The target was a putative Se/S carrier protein-like domain-containing protein from Fusobacteriaceae, possibly represented here by a single domain. Its binding site combined strands rich in basic residues, one face of a helix, and several loops with exposed hydrophobic side chains and backbone groups.

Target sequence: MIKEETFLLLAADSTHLIIKSEKLLKENEIECRIIPLPSEVKATCGLSIRLELEYKERADEILKSNGIELEKYSVIKKGLKKHIEKIN

Starting minibinder, 92 residues: HLSPRELRELGKELADEVMLMLSEGSSEEEIRELLGELDREGVRALIRAARRARRMYRRDPYRFSLMEITEEIVETFIRIVEEYHRENFGSQ

Folding the sequences together gives this model.
Amino acid sequence: MIKEETFLLLAADSTHLIIKSEKLLKENEIECRIIPLPSEVKATCGLSIRLELEYKERADEILKSNGIELEKYSVIKKGLKKHIEKIN
Amino acid sequence: HLSPRELRELGKELADEVMLMLSEGSSEEEIRELLGELDREGVRALIRAARRARRMYRRDPYRFSLMEITEEIVETFIRIVEEYHRENFGSQ
Repeated sequence: MIKEETFLLLAADSTHLIIKSEKLLKENEIECRIIPLPSEVKATCGLSIRLELEYKERADEILKSNGIELEKYSVIKKGLKKHIEKIN
Repeated sequence: HLSPRELRELGKELADEVMLMLSEGSSEEEIRELLGELDREGVRALIRAARRARRMYRRDPYRFSLMEITEEIVETFIRIVEEYHRENFGSQ
């Protein structure tokens, strides 16, 4: 059976920023985890943060309040394939 | 109908996906179901990517810990795909 998933992906060029952001979000009770940055986003071996789309507004507020701005993407996974769209 | 480069990229993305699935508690049966979508070349590409992941883990285990991917997960991944290949395609 092919599973479909949709989630928010937060990306940055800085590993330090990703680590800081994940810690901050978790401290504010937002479930999230660090995953590899998909190659469709950048050709480098980076890191990103995955979380449920329902948390987008809360995550935005928390990060903004702490002076952090990350690139945001909506990801749809259908089995082995990903569809990634940059969002605001 | 993938080129060699496309197979390598697919193998890398699939390896990341399998390791994340294992870290989230997915069963070996769920992983094998996913592998059933691949032909012989796809599984071979995944094995190469799994072995590369083990090498990368040995060089930078901290990076893997950030993604909650343990050594046990990496070794389980390799075992599953190599067993699957042997069972479904025979010798390499």

In the starting model, binder helix 1 lay across target I35, P36 and S39 and formed salt bridges with nearby lysines and arginines. Helices 1 and 2 both met target L80, while helix 4 reached target I19, L47 and the stretch from R33 to P36. Each trial mutated the working design, meaning the best binder so far, and was compared with it. All structures and effects were computed, not measured by experiment.

Trial 1 tested K12Y/D16I; predicted binding was greatly diminished. Binder K12 had grazed target C45, whereas Y12 found no stable partner. Position 16, also in helix 1, stayed against target P36, but binder M67 lost its contact with target L47. These modest changes did not explain so large a drop, and neither mutation could be blamed individually.

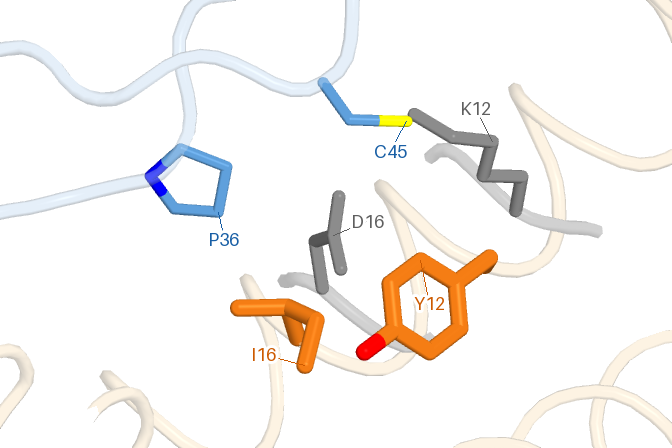
K12Y and D16I near target P36 and C45, with old side chains in gray, new ones in orange and target residues in blue. In every panel, a dashed line is a polar contact in that particular model; the discussion ignores those that don't recur across predictions.

In trial 2, E13D/L20M was predicted to leave the binder holding the target about as tightly, and the pair was not kept. The shorter D13 retained the hydrogen bonds to target S39 but lost the salt bridge to K82, while M20 added target R33 to its contacts with I35 and P36. Elsewhere, binder E9 and L38 gained contacts and binder E68 lost its salt bridge to target K26. Gains and losses may have cancelled.

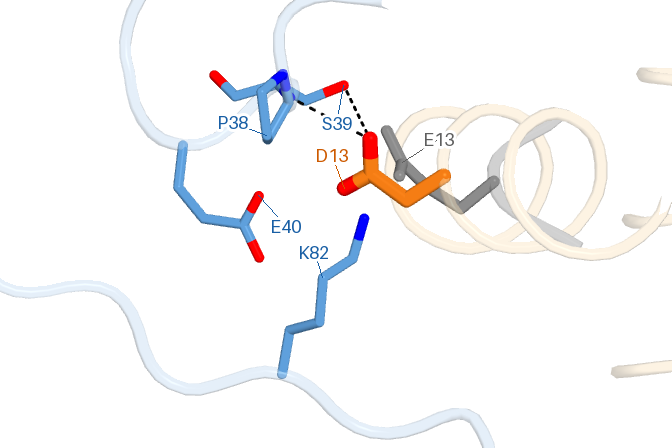
E13D beside target P38, S39, E40 and K82.

With E9V, in trial 3, modelled binding went up. In helix 1, E9 had made no lasting contact, while V9 brushed target S39. Binder E13 now also rested against S39, and binder L38 against target L80. Removing a charge may have helped the helix settle beside the S39 loop, since the valine itself touched little. This variant became the working design.

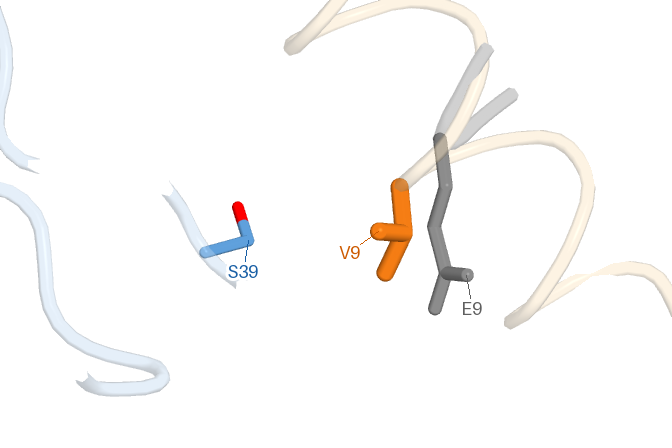
E9V beside target S39.

Trial 4 assessed E13Y/E33F, whose predicted binding was far weaker than that of the working design. Y13 gave up the hydrogen bonds to target S39 and the salt bridge to K82, instead lying against L80 and K82 and bonding to the L80 backbone. In helix 2, F33 traded a hydrogen bond to the target M1 backbone for contact with I2. Binder L38 also lost target L80, and a new salt bridge from binder E17 to target K82 evidently did not compensate.

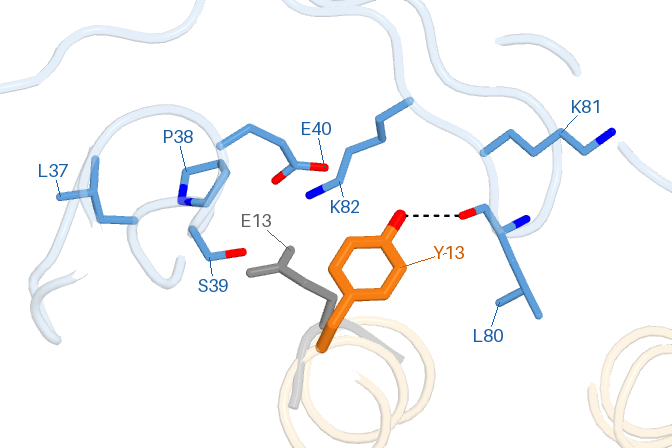
E13Y among target L37 to E40 and L80 to K82.

In trial 5, predicted affinity for E13Y alone was severely compromised. The tyrosine again lay against target L80 and K82, without the glutamate's hydrogen bonds or salt bridge. This mutation was therefore sufficient for a large loss. Because the aspartate variant had kept the S39 bonds and held level without the salt bridge, those bonds seemed the more important feature, although the ring's bulk may also have mattered.

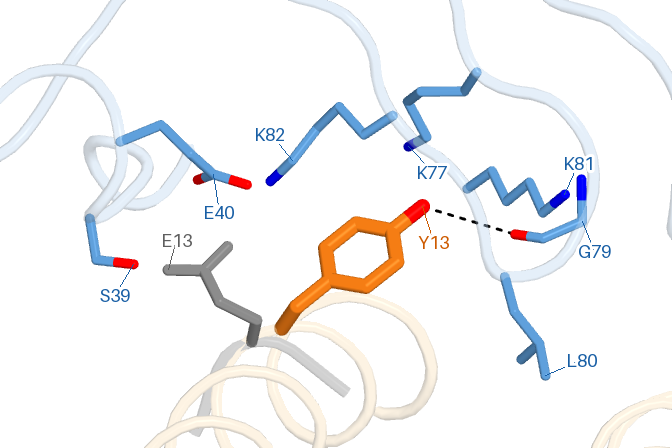
E13Y with target S39, E40, K77 and G79 to K82.

For modelled binding, E33D in trial 6 was inconsequential. The shorter side chain lost the hydrogen bond to the target M1 backbone and found no consistent replacement, suggesting that this bond to the end of the target chain contributed little. E33 was retained.

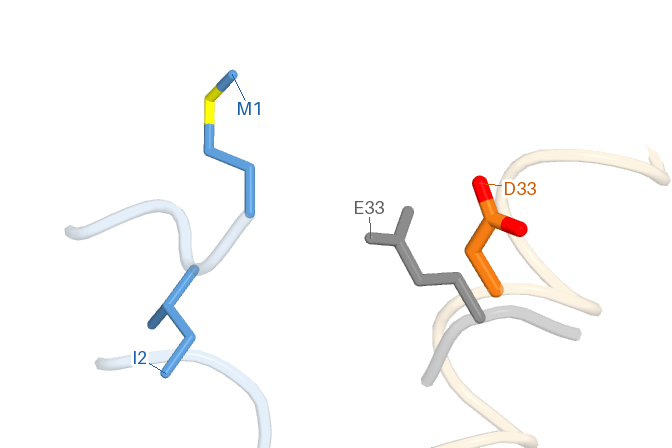
E33D near target M1 and I2.

Trial 7 tested L20Y; predicted binding was enhanced. In helix 1, L20 had rested on target I35 and P36. Y20 kept I35, exchanged P36 for R33 and R50, and formed a hydrogen bond to R50. Binder E68 also gained a salt bridge to target R33. Aromatic rings sit well against arginine side chains, which may explain why tyrosine suited this patch. L20Y joined E9V in the working design.

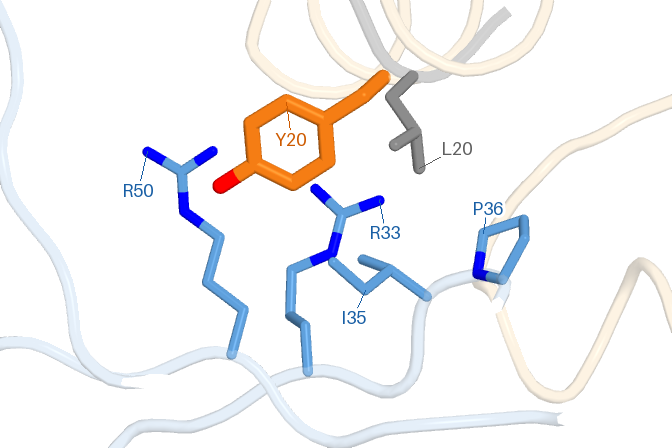
L20Y with target R33, I35, P36 and R50.

In trial 8, R63K left the expected strength of binding essentially unchanged and was not adopted. In helix 4, the lysine stayed against target L47 but lacked the arginine's hydrogen bond to the G46 backbone. The salt bridge between binder E68 and target R33 also disappeared. Neither polar contact appeared essential.

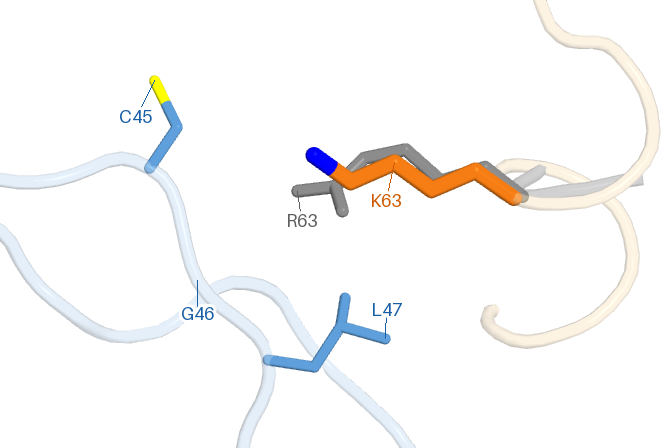
R63K beside target C45, G46 and L47.

With L38W, in trial 9, computed binding went down. This residue, in the loop after helix 2, still touched target L80, but binder E37 no longer did, and binder E13 lost its hydrogen bond to the target S39 backbone. The large indole probably disturbed the fit of its neighbours, and the working design kept leucine.

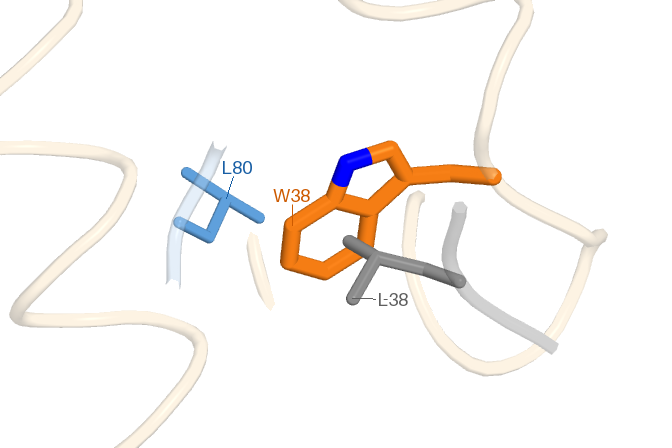
L38W beside target L80.

Trial 10 assessed E30D, whose predicted binding was on par with that of the working design. In helix 2, E30 had only skimmed target K3, and D30 made no persistent contact. There was apparently little to lose at this peripheral position, and the mutation was not carried forward.

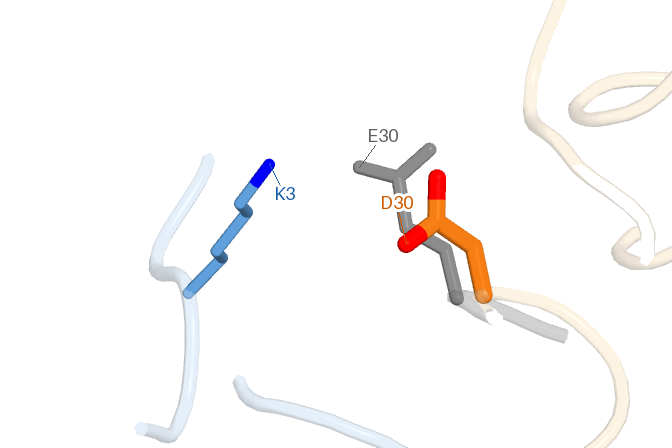
E30D near target K3.

In trial 11, predicted affinity for E68R was effectively unaltered. The loop glutamate had formed salt bridges with target K26 and R33. Arginine placed a like charge beside both, but stayed in contact with R33 and added a hydrogen bond to the target C32 backbone. The new bond may have offset the repulsion, or the salt bridges may have been worth little, as is common near solvent. E68 was retained.

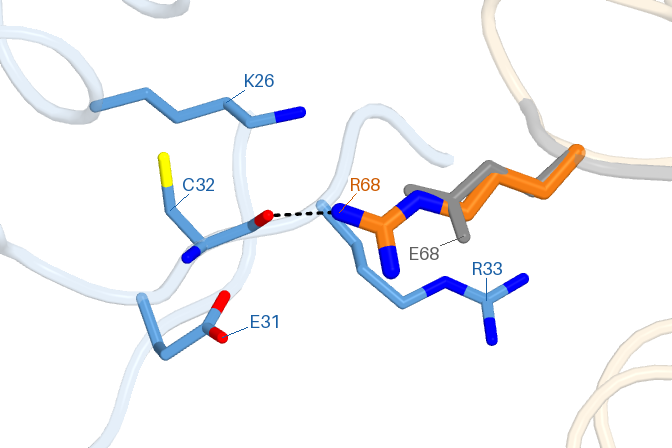
E68R with target K26, E31, C32 and R33.

For modelled binding, L14A/Y20W in trial 12 was beneficial. W20 lost the tyrosine's hydrogen bond to target R50 but still covered R33, I35 and R50. A14 remained against target L80 despite its smaller size, while binder E17 gained contact with L80 and binder E33 with target I2. A broader ring and more room around L80 were both plausible causes, but the trial did not separate them. Both mutations entered the working design.

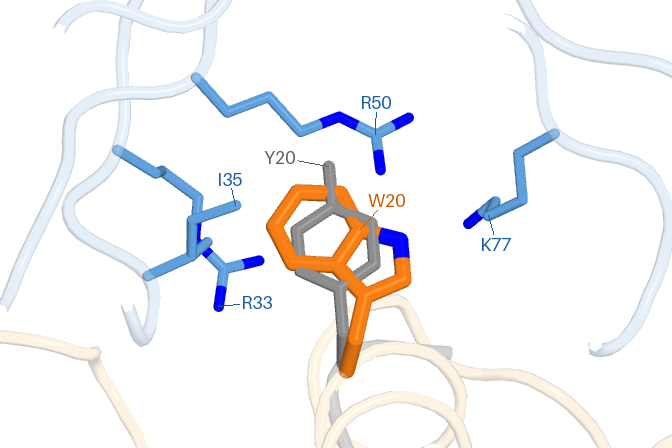
Y20W with target R33, I35, R50 and K77.

Trial 13 tested L38P; predicted binding was greatly diminished. L38 had lain against target L80, but the variant could not be placed reliably on the target, so its contacts were unknown. Proline restricts the backbone and lacks an amide hydrogen, and it may have distorted the loop leaving helix 2.

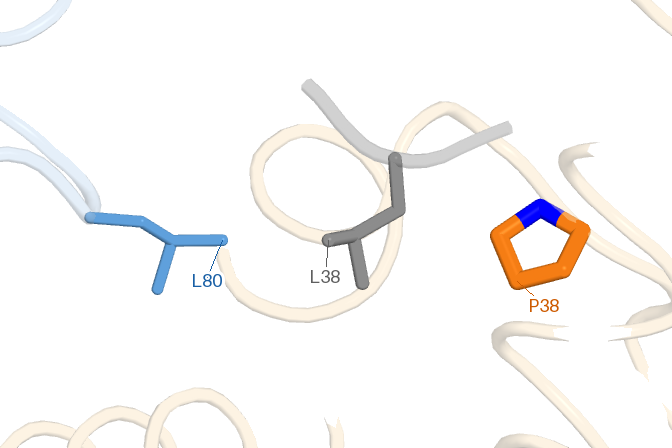
L38P near target L80, with the variant overlaid on the earlier design's pose.

In trial 14, R63E was expected to leave binding about as tight and was not kept. Glutamate lost the arginine's hydrogen bonds to the backbone of target C45 and G46 but maintained contact with L47. Tolerance of a charge reversal suggested that the side chain's aliphatic portion mattered more than its tip.

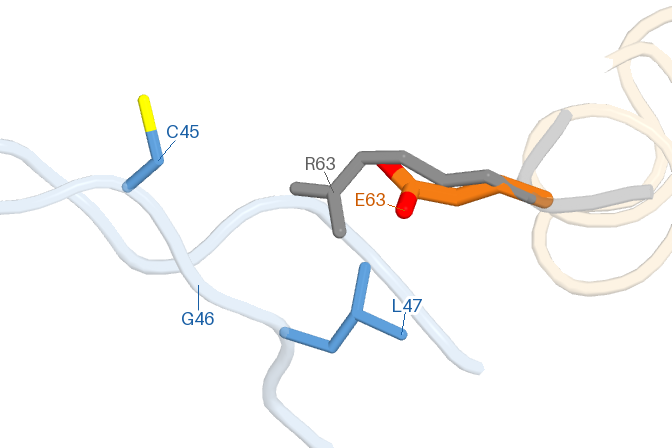
R63E beside target C45, G46 and L47.

With E13H/L38Y, in trial 15, predicted binding fell sharply. No dependable bound arrangement emerged to show what became of the contacts from E13 to target S39 and K82, or from L38 to target L80. Aromatic replacements had already fared poorly at both positions, so either mutation or both could have been responsible.

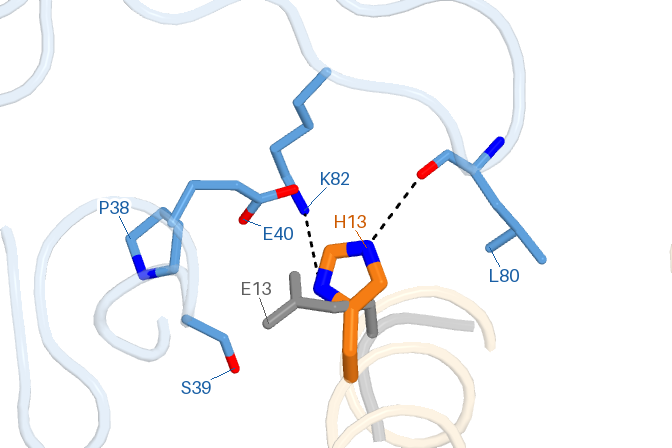
E13H with target P38, S39, E40, L80 and K82.

Trial 16 assessed R63L, whose computed binding roughly matched that of the working design. Leucine could not reproduce the hydrogen bonds to target C45 and G46, yet it touched L47, as arginine, lysine and glutamate had. Nonpolar contact seemed sufficient here, but offered no gain, and R63 stayed.

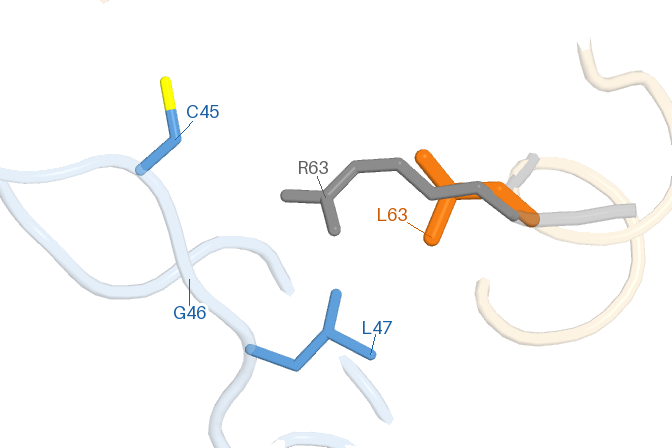
R63L beside target C45, G46 and L47.

In trial 17, predicted affinity for S23N/L34Q was severely compromised. S23 in helix 1 had formed a hydrogen bond to target R33, and L34 in helix 2 had nestled among target I2, G79 and L80. The variant's placement was too uncertain to assign contacts. A polar amide would plausibly suit that hydrophobic patch poorly, but a contribution from S23N could not be excluded.

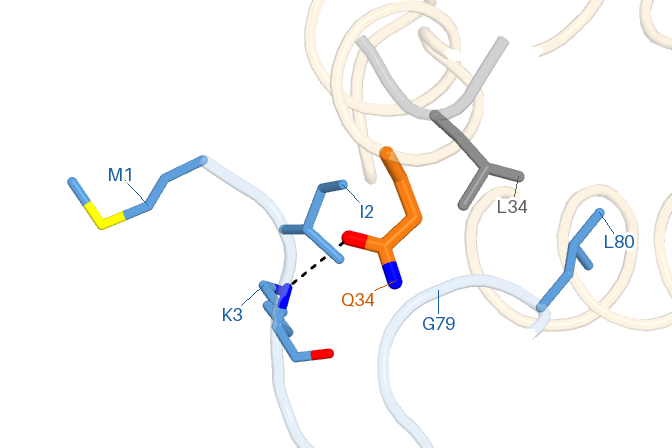
L34Q with target M1, I2, K3, G79 and L80.

For modelled binding, E33A in trial 18 made little difference and was not adopted. E33 had contacted target M1 and I2 and bonded to the M1 backbone, whereas alanine only grazed I2. As with E33D, these contacts appeared dispensable.

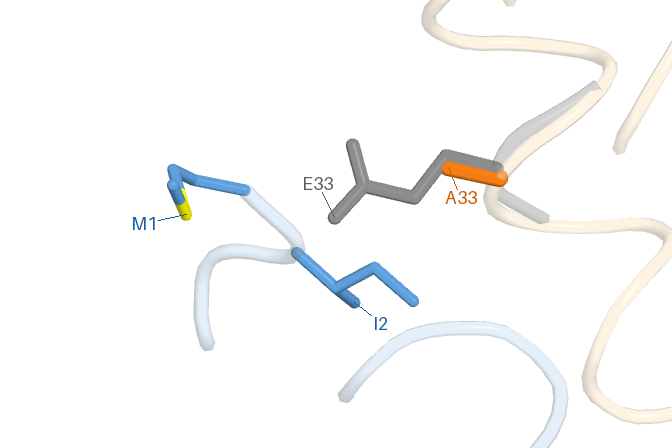
E33A near target M1 and I2.

The best design overall carried E9V/L14A/L20W relative to the start. Its interface was modelled with confidence, and its predicted binding was far better than that of the starting binder.

Final sequence: HLSPRELRVLGKEAADEVMWMLSEGSSEEEIRELLGELDREGVRALIRAARRARRMYRRDPYRFSLMEITEEIVETFIRIVEEYHRENFGSQ

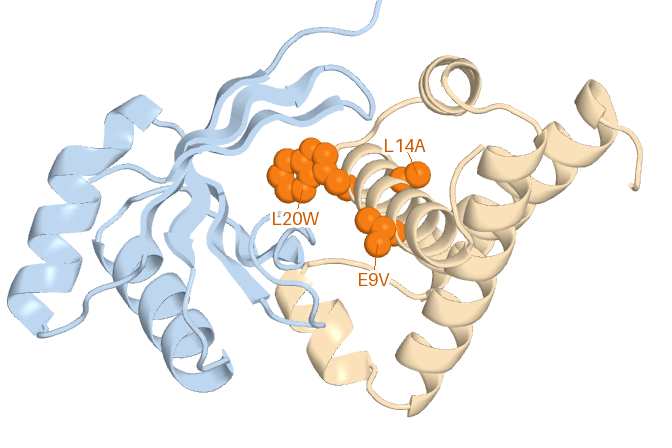
The final complex, with the target in pale blue, the binder in pale orange and the side chains changed by E9V/L14A/L20W as orange spheres.

Taken together, the predictions favored an interface built around binder helix 1. Position 20 preferred a large aromatic side chain over target R33, I35 and R50. Position 13 was best served by a carboxylate able to hydrogen-bond to target S39, and nearby position 9 by valine rather than glutamate. Around target L80, the favored arrangement had leucines at binder positions 34 and 38 and alanine at 14, although the alanine was tested only alongside W20. Binder E17, E24, E37, L66 and M67 also contacted the target, but their preferences were not tested.

Binder positions 30, 63 and 68 tolerated the replacements tried, as did position 33 with smaller side chains, so their polar contacts seemed to add little predicted affinity. The predictions argued against tyrosine at 13 and tryptophan or proline at 38. They also disfavored K12Y/D16I, E13H/L38Y and S23N/L34Q as pairs. Overall, they favored keeping the hydrogen bonds to target S39 and the aliphatic contacts around L80 while covering the target's arginine patch with an aromatic ring.